A binder for this site on the UPF0039 protein YybD from Smittium faced a problem of mixed chemistry. The surface, largely helical, set aliphatic side chains among acids, amides and lysine, so a partner had to cover the greasy patches without stranding the polar groups beside them. Every structure and binding outcome described here came from prediction, and none from measurement.

The target, possibly one domain of the full protein: MSDIRKSLKLILAKTQEELDQGAKVRSIVLTTEMGFDVASQIDEKDSISKYVLATITTPENKTIPIGSLRLYRYSPKVVKIGRVAVLKDYRSLGVGKEMMLFAEDFIWNYDEYAGVEEIGLNSVFEKQEFYKKLGYHTVGDMFLEENHPHIYMARHRPLHPY

The starting design, an 86-residue minibinder: SREGLVRQIREAIARFRELAEEDGSDDYSAASYLFVQLLQAVAEAAEENDEERFEKLRRALRIFVRVYRGNRYGPFFRRVLRRLER

Structure prediction before any mutation:
């Protein structure tokens, strides 16, 4: 149990294989489990988006993908995180939090995102508390996306004395 | 023509599964998962006469073929897309 958690690895997907592995995780979670239309699992923004991939190593020494999310630079000041997915069997391990922290570190600290002031996301309405615990706050009213309730949530660049 | 399109999709799915089995690689199983889901959804939209969803899926399929161009099966994905858009 704890050994699997210690094997958690987070990367920014760069190879076709890494992108494929993330797509499978997202398809399983978002389409098969949650019922979002598979048409929404890919769009024109993907050509300019980045993906985080979370993997673990099994006791049989096999590396498997278990989590993914998308980074899309919506504007010079805003990056949107979307398509957050963790395989059902691995949700009690804090993987979602670790993926968000990894993504936020990348957005706040890498030169290619210089000028970004806000990270935003369209949360499934029932998942608001998860993001609130990570420092996100709701903005505006609930809306429907693919016939599911969502709400926009945002976090602003933190101030660091160092 | 709807019946013919659905038959073409099922044939493409069967052929792709044969190709993926021959390779035996986990890398190719990941790519086949999304591709098969998209094709199955196109067949469902065609059977249901859901024109809005069908158009959405056609666009998604075009994007898929472009984004996954570097996959070993990229040429196969392009061939299937061209046949479905005739």
């Amino acid at each position: 149990m704890s050994d699997i958690r210690k094997s958690l690895k987070l990367i920014l997907a760069k190879t076709q294989e890494e992108l494929d592995q993330g797509a499978k995780v997202r398809s399983i979670v978002l389409t098969t489990e949650m019922g979002f239309d598979v048409a929404s699992q890919i769009d024109e923004k993907d050509s300019i988006s980045k993906y985080v991939l979370a993997t673990i190593t099994t006791p049989e020494n096999k590396t498997i993908p278990i989590g993914s999310l998308r980074l899309y630079r919506y504007s010079p000041k805003v990056v949107k995180i979307g398509r957050v997915a963790v395989l059902k069997d691995y949700r009690s391990l804090g993987v979602g939090k670790e993926m968000m922290l990894f993504a936020e570190d990348f957005i706040w600290n890498y030169d290619e995102y210089a000028g970004v002031e806000e990270i935003g996301l369209n949360s499934v309405f029932e998942k608001q508390e998860f993001y609130k615990k990570l420092g996100y706050h709701t903005v505006g009213d609930m809306f429907l996306e693919e016939n599911h309730p969502h709400i926009y949530m945002a976090r602003h660049r933190p101030l660091h004395p160092y | 023509s709807r019946e013919g399109l659905v038959r073409q999709i099922r044939e493409a799915i069967a052929r792709f599964r044969e190709l993926a089995e021959e390779d035996g690689s986990d890398d190719y199983s990941a790519a086949s998962y999304l591709f098969v889901q998209l094709l199955q959804a196109v067949a469902e939209a065609a059977e249901e006469n859901d024109e809005e969803r069908f158009e959405k899926l056609r666009r998604a399929l075009r994007i898929f073929v472009r984004v996954y161009r570097g996959n070993r099966y990229g040429p196969f994905f392009r061939r299937v897309l061209r046949r479905l858009e005739r």

A script chose the changes, each made on the current lead, the best design up to that point.

The first round made p.Tyr33Ile in the binder's second helix, where tyrosine lay against the target's Lys24, Ser27 and Ile28 and hydrogen-bonded to Thr32. With this change, the binder was predicted to bind worse. Isoleucine kept only the Lys24 contact, probably lacking both the reach of the ring and its hydroxyl.

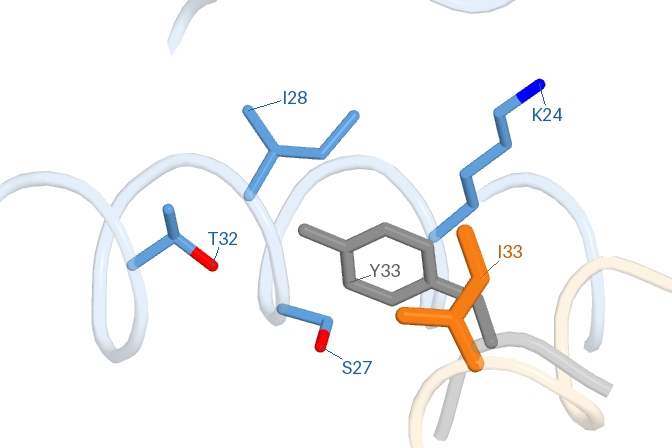
The p.Tyr33Ile change beside target Lys24, Ser27, Ile28 and Thr32, with the old side chain gray, the new one orange and target residues blue. Each close-up shows one of several predicted models, with close polar atoms joined by dashes; the text goes by what most predictions agree on, which may be fewer bonds.

Round two made p.Asn71Phe, replacing a loop asparagine that hydrogen-bonded to the target's Asp20. The computed verdict was beneficial, and the variant became the current lead. Phenylalanine settled against the target's Gln16 and Leu19, while binder Leu34 gained contact with target Gln41. Covering nonpolar surface seemed to be worth more than the hydrogen bond given up.

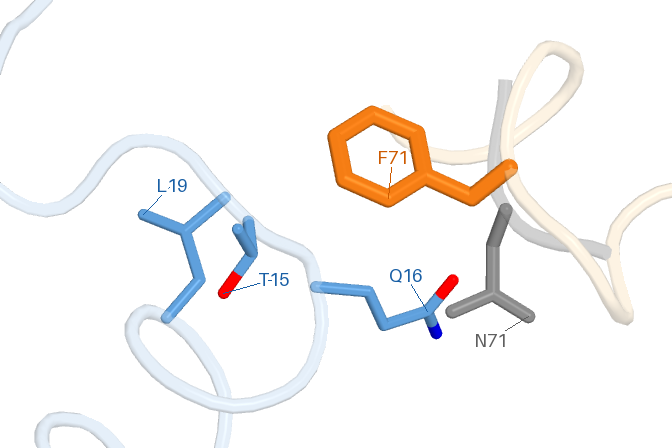
The p.Asn71Phe change with target Thr15, Gln16 and Leu19.

In round three, p.Ala30Gly removed a loop methyl group that rested on the target's Asp20 and Gln21. Compared with the current lead, the variant showed a loss of predicted affinity. Glycine only grazed target Asp20, Ala23 and Lys24, and binder Phe71 slipped off target Leu19. In this setting, a more flexible loop may have loosened the neighboring packing.

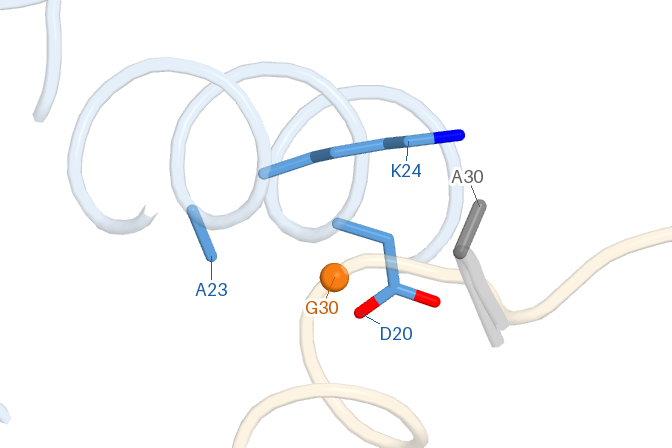
The p.Ala30Gly change with target Asp20, Ala23 and Lys24.

Round four tried p.Arg53Trp in the third helix, where arginine formed a salt bridge with the target's Asp37. The variant came out far behind the current lead in the modelling. No reliable bound arrangement emerged, so there were no new contacts to inspect. A bulky, neutral indole was presumably a poor substitute for a cation facing a carboxylate.

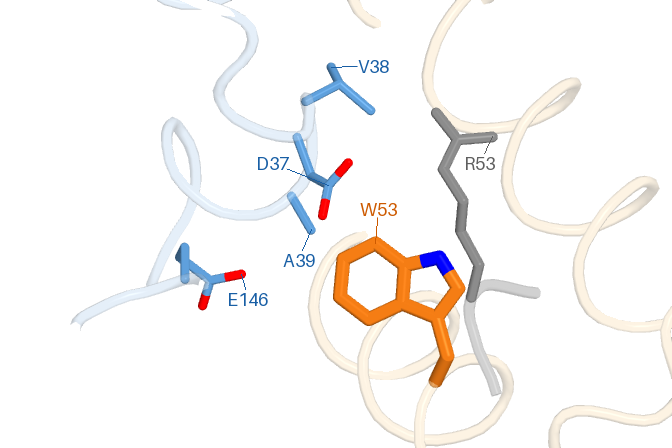
The p.Arg53Trp change with target Asp37, Val38, Ala39 and Glu146.

Round five brought p.Val67Arg to the same helix, at a valine touching the target's Ile42 and Asp46. Of the two designs, the current lead was the better predicted binder. Arginine formed a salt bridge with Asp46 but abandoned Ile42. An exposed ion pair, competing with water, probably could not repay the lost hydrophobic contact.

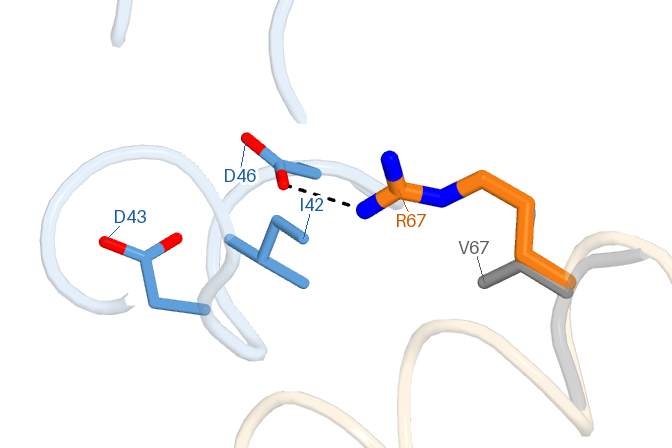
The p.Val67Arg change with target Ile42, Asp43 and Asp46.

Round six made p.Tyr33Glu, at a ring that in the current lead rested on the target's Ser27. The resulting binder was expected to bind less well. Glutamate paired with target Lys24 but left Ser27, and binder Phe71 lost target Leu19. Charge complementarity apparently could not replace a broad aromatic face.

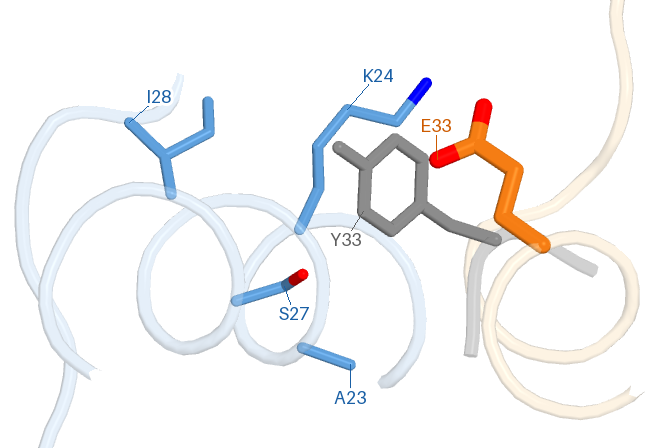
The p.Tyr33Glu change with target Ala23, Lys24, Ser27 and Ile28.

In round seven, p.Tyr73His altered a loop residue with no lasting target contact. The prediction judged it detrimental. Histidine found no steady partner either. Elsewhere, binder Lys56 gained a salt bridge to target Glu146, while binder Ala30 and Leu34 lost packing, but these shifts offered no clear explanation.

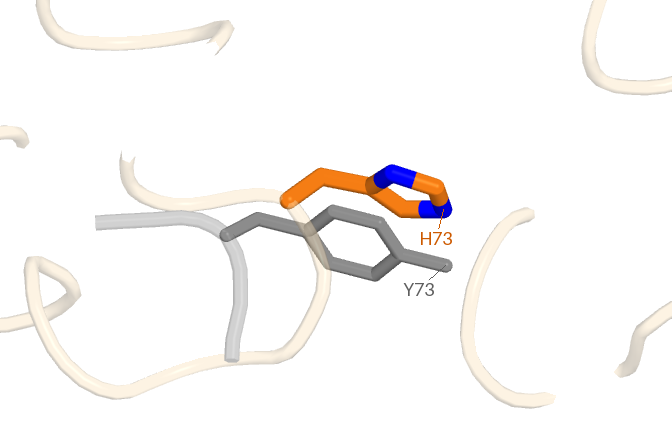
The p.Tyr73His change, with no target residue near enough to draw.

Round eight made p.Lys56Ser, shortening a third-helix side chain that lay against the target's Ala39. Relative to the current lead, computed affinity fell sharply. The variant could not be placed on the target with confidence. Serine lacked lysine's hydrocarbon stem and its positive charge near target Asp37, and either might have mattered.

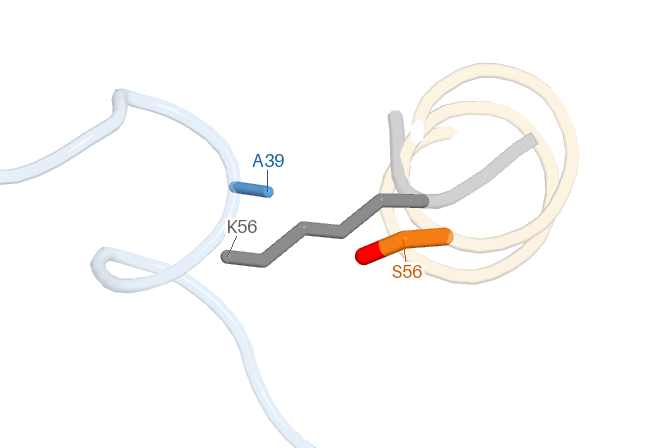
The p.Lys56Ser change with target Ala39.

Round nine, p.Phe77Tyr, added a hydroxyl to a fourth-helix ring that had no steady hold on the target. The variant finished ahead in the predictions and became the current lead. Tyrosine hydrogen-bonded to the target's Gln16, although binder Ala30 lost its packing on target Asp20 and Gln21. The hydroxyl plausibly extended the ring just far enough to reach a polar partner.

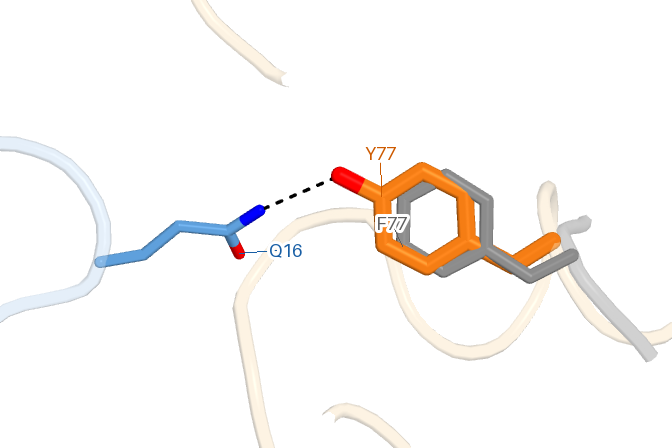
The p.Phe77Tyr change with target Gln16.

Round ten tested p.Leu34Met in the second helix, where leucine touched the target's Gln41. Between the two, the current lead was by far the stronger modelled binder. Methionine still touched Gln41, but binder Ser32 lost a backbone hydrogen bond to target Asp20, and binder Tyr33 left target Lys24. Branched leucine may have seated the helix better than a flexible, unbranched chain.

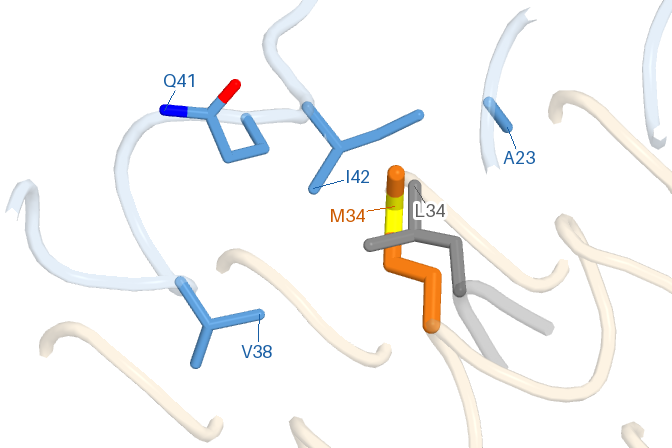
The p.Leu34Met change with target Ala23, Val38, Gln41 and Ile42.

In round eleven, p.Ala20Pro replaced a first-helix alanine that made no regular contact with the target. Binding was predicted to be much worse. Proline made no such contact either, and the interface changed little. Since proline cannot donate a backbone hydrogen bond and tends to kink helices, the cost probably lay in the binder's own fold.

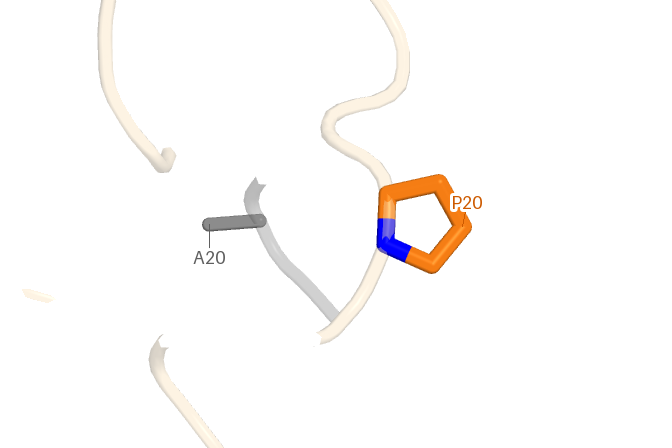
The p.Ala20Pro change, with no target residue within drawing range.

Round twelve made p.Tyr77Asn, at the tyrosine bonded to the target's Gln16. The computed verdict was strongly detrimental. Asparagine reached no steady partner, and binder Leu34 lost target Gln41. Polarity alone was evidently insufficient, and the ring may have supplied both reach and support within the binder.

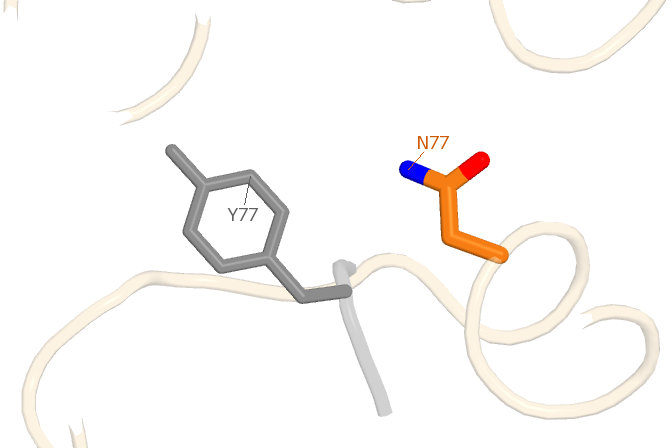
The p.Tyr77Asn change, with no target residue close enough to show.

Round thirteen returned to p.Ala30Gly, now in a lead carrying Tyr77, where the alanine only brushed the target's Asp20. Against that design, the variant showed a large gain in predicted affinity and became the current lead. Glycine itself hardly touched the target, but binder Ser25 and Tyr28 gained hydrogen bonds to target Lys24, and binder Ala31 gained one to target Asp20, the latter two being backbone bonds. Binder Ser32 lost its bond to target Asp20, and binder Tyr77 its bond to target Gln16. Unlike in round three, the methyl had little packing to lose, so glycine's freedom perhaps let the loop settle at little cost.

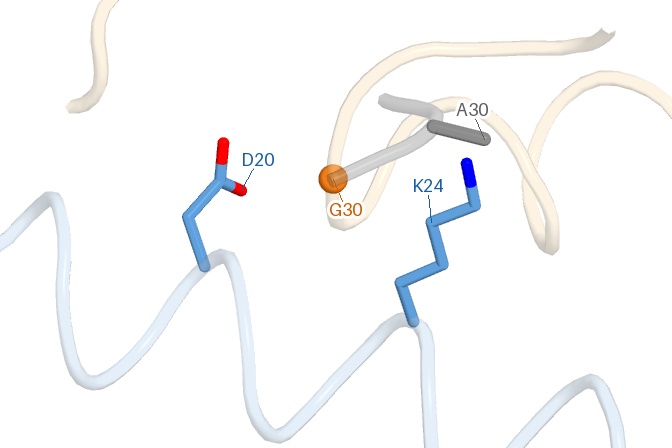
The p.Ala30Gly change with target Asp20 and Lys24.

Round fourteen tried p.Tyr33Leu, with the tyrosine again spanning the target's Lys24, Ser27 and Ile28 and bonded to Thr32. The variant trailed the current lead by a wide computed margin. Leucine retained only Ser27, and binder Gln37 lost its bond to target Thr31 and its packing on target Val38. As with isoleucine and glutamate, a smaller side chain seemed unable to span this stretch of helix.

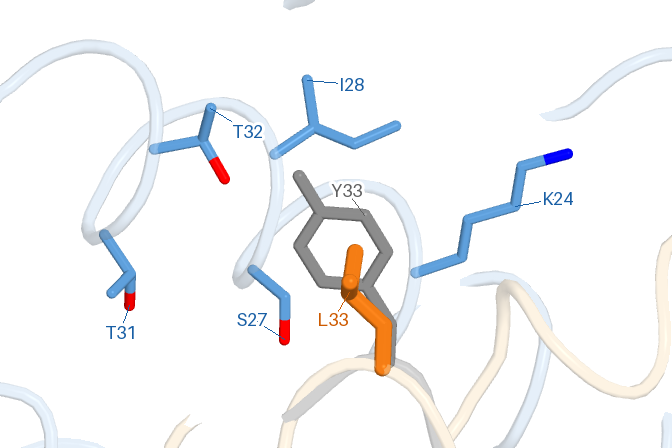
The p.Tyr33Leu change with target Lys24, Ser27, Ile28, Thr31 and Thr32.

In round fifteen, p.Phe64Tyr modified a third-helix ring resting on the target's Ile42. Of the pair, the prediction preferred the current lead. Tyrosine kept Ile42, but binder Ser25, Tyr28 and Ala31 lost their bonds to target Lys24 and Asp20. The hydroxyl found no target partner and may have nudged the binder out of position.

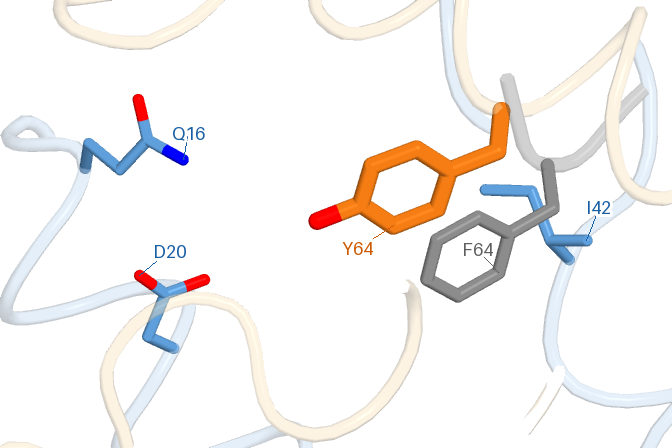
The p.Phe64Tyr change with target Gln16, Asp20 and Ile42.

Round sixteen made p.Phe71Trp, enlarging the loop ring that covered the target's Gln16 and Leu19. With this change, the binder was expected to bind more weakly. Tryptophan kept both contacts and added target Asp20, yet binder Ser25 and Tyr33 lost their hold on target Lys24. The larger ring probably gained its surface by displacing other parts of the interface.

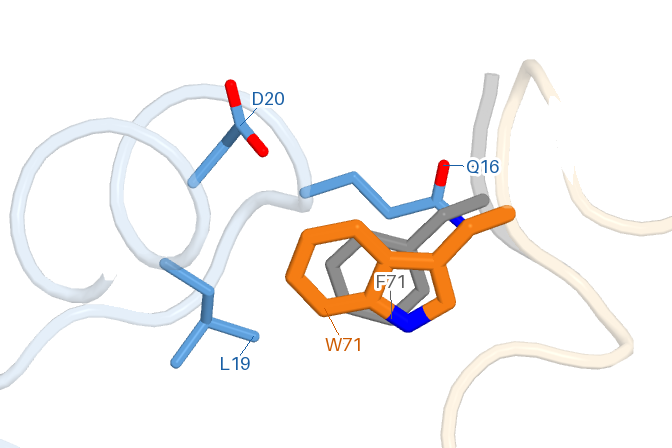
The p.Phe71Trp change with target Gln16, Leu19 and Asp20.

The best design overall came from round thirteen and carried p.Ala30Gly + p.Asn71Phe + p.Phe77Tyr. It was predicted to bind far better than the starting design, with a confidently modelled interface.

Its sequence: SREGLVRQIREAIARFRELAEEDGSDDYSGASYLFVQLLQAVAEAAEENDEERFEKLRRALRIFVRVYRGFRYGPFYRRVLRRLER

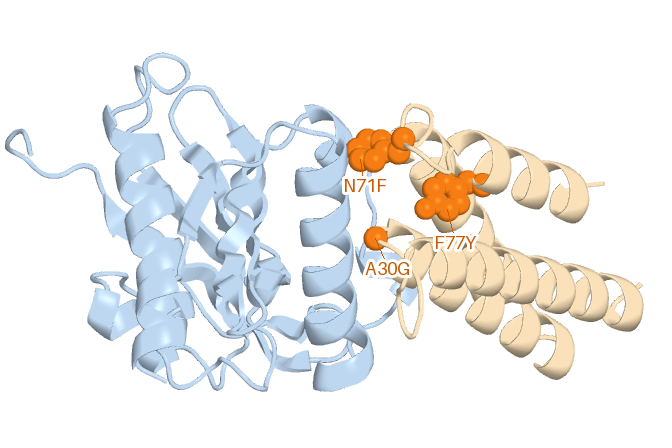
The final complex, with the target pale blue, the binder pale orange and the side chains that differ from the start as orange spheres.

The predictions favored well-fitted nonpolar contacts bordered by polar ones. On the binder, that meant Tyr33 along target Lys24, Ser27 and Ile28 with a bond to Thr32, branched Leu34 against target Val38 and Gln41, nonpolar Phe64 and Val67 on target Ile42, and Phe71 over target Gln16 and Leu19. Long cations were favored at binder positions 53 and 56, both paired with target Asp37 in the final model. Binder Gln37, bonded to target Thr31 and Thr32, and Ile63, lying on target Ile42, Asp43 and Glu44, also contributed contacts but were never varied.

Tyrosine was preferred at binder position 77, although its bond to the target did not persist, and only in its presence was glycine favored at position 30, where the surrounding loop engaged target Asp20 and Lys24. The predictions disfavored trading packing for a salt bridge, shrinking Tyr33, enlarging the rings at 64 or 71, and placing proline in the first helix. They also counselled care with residues such as binder Tyr73, which mattered without steadily touching the target.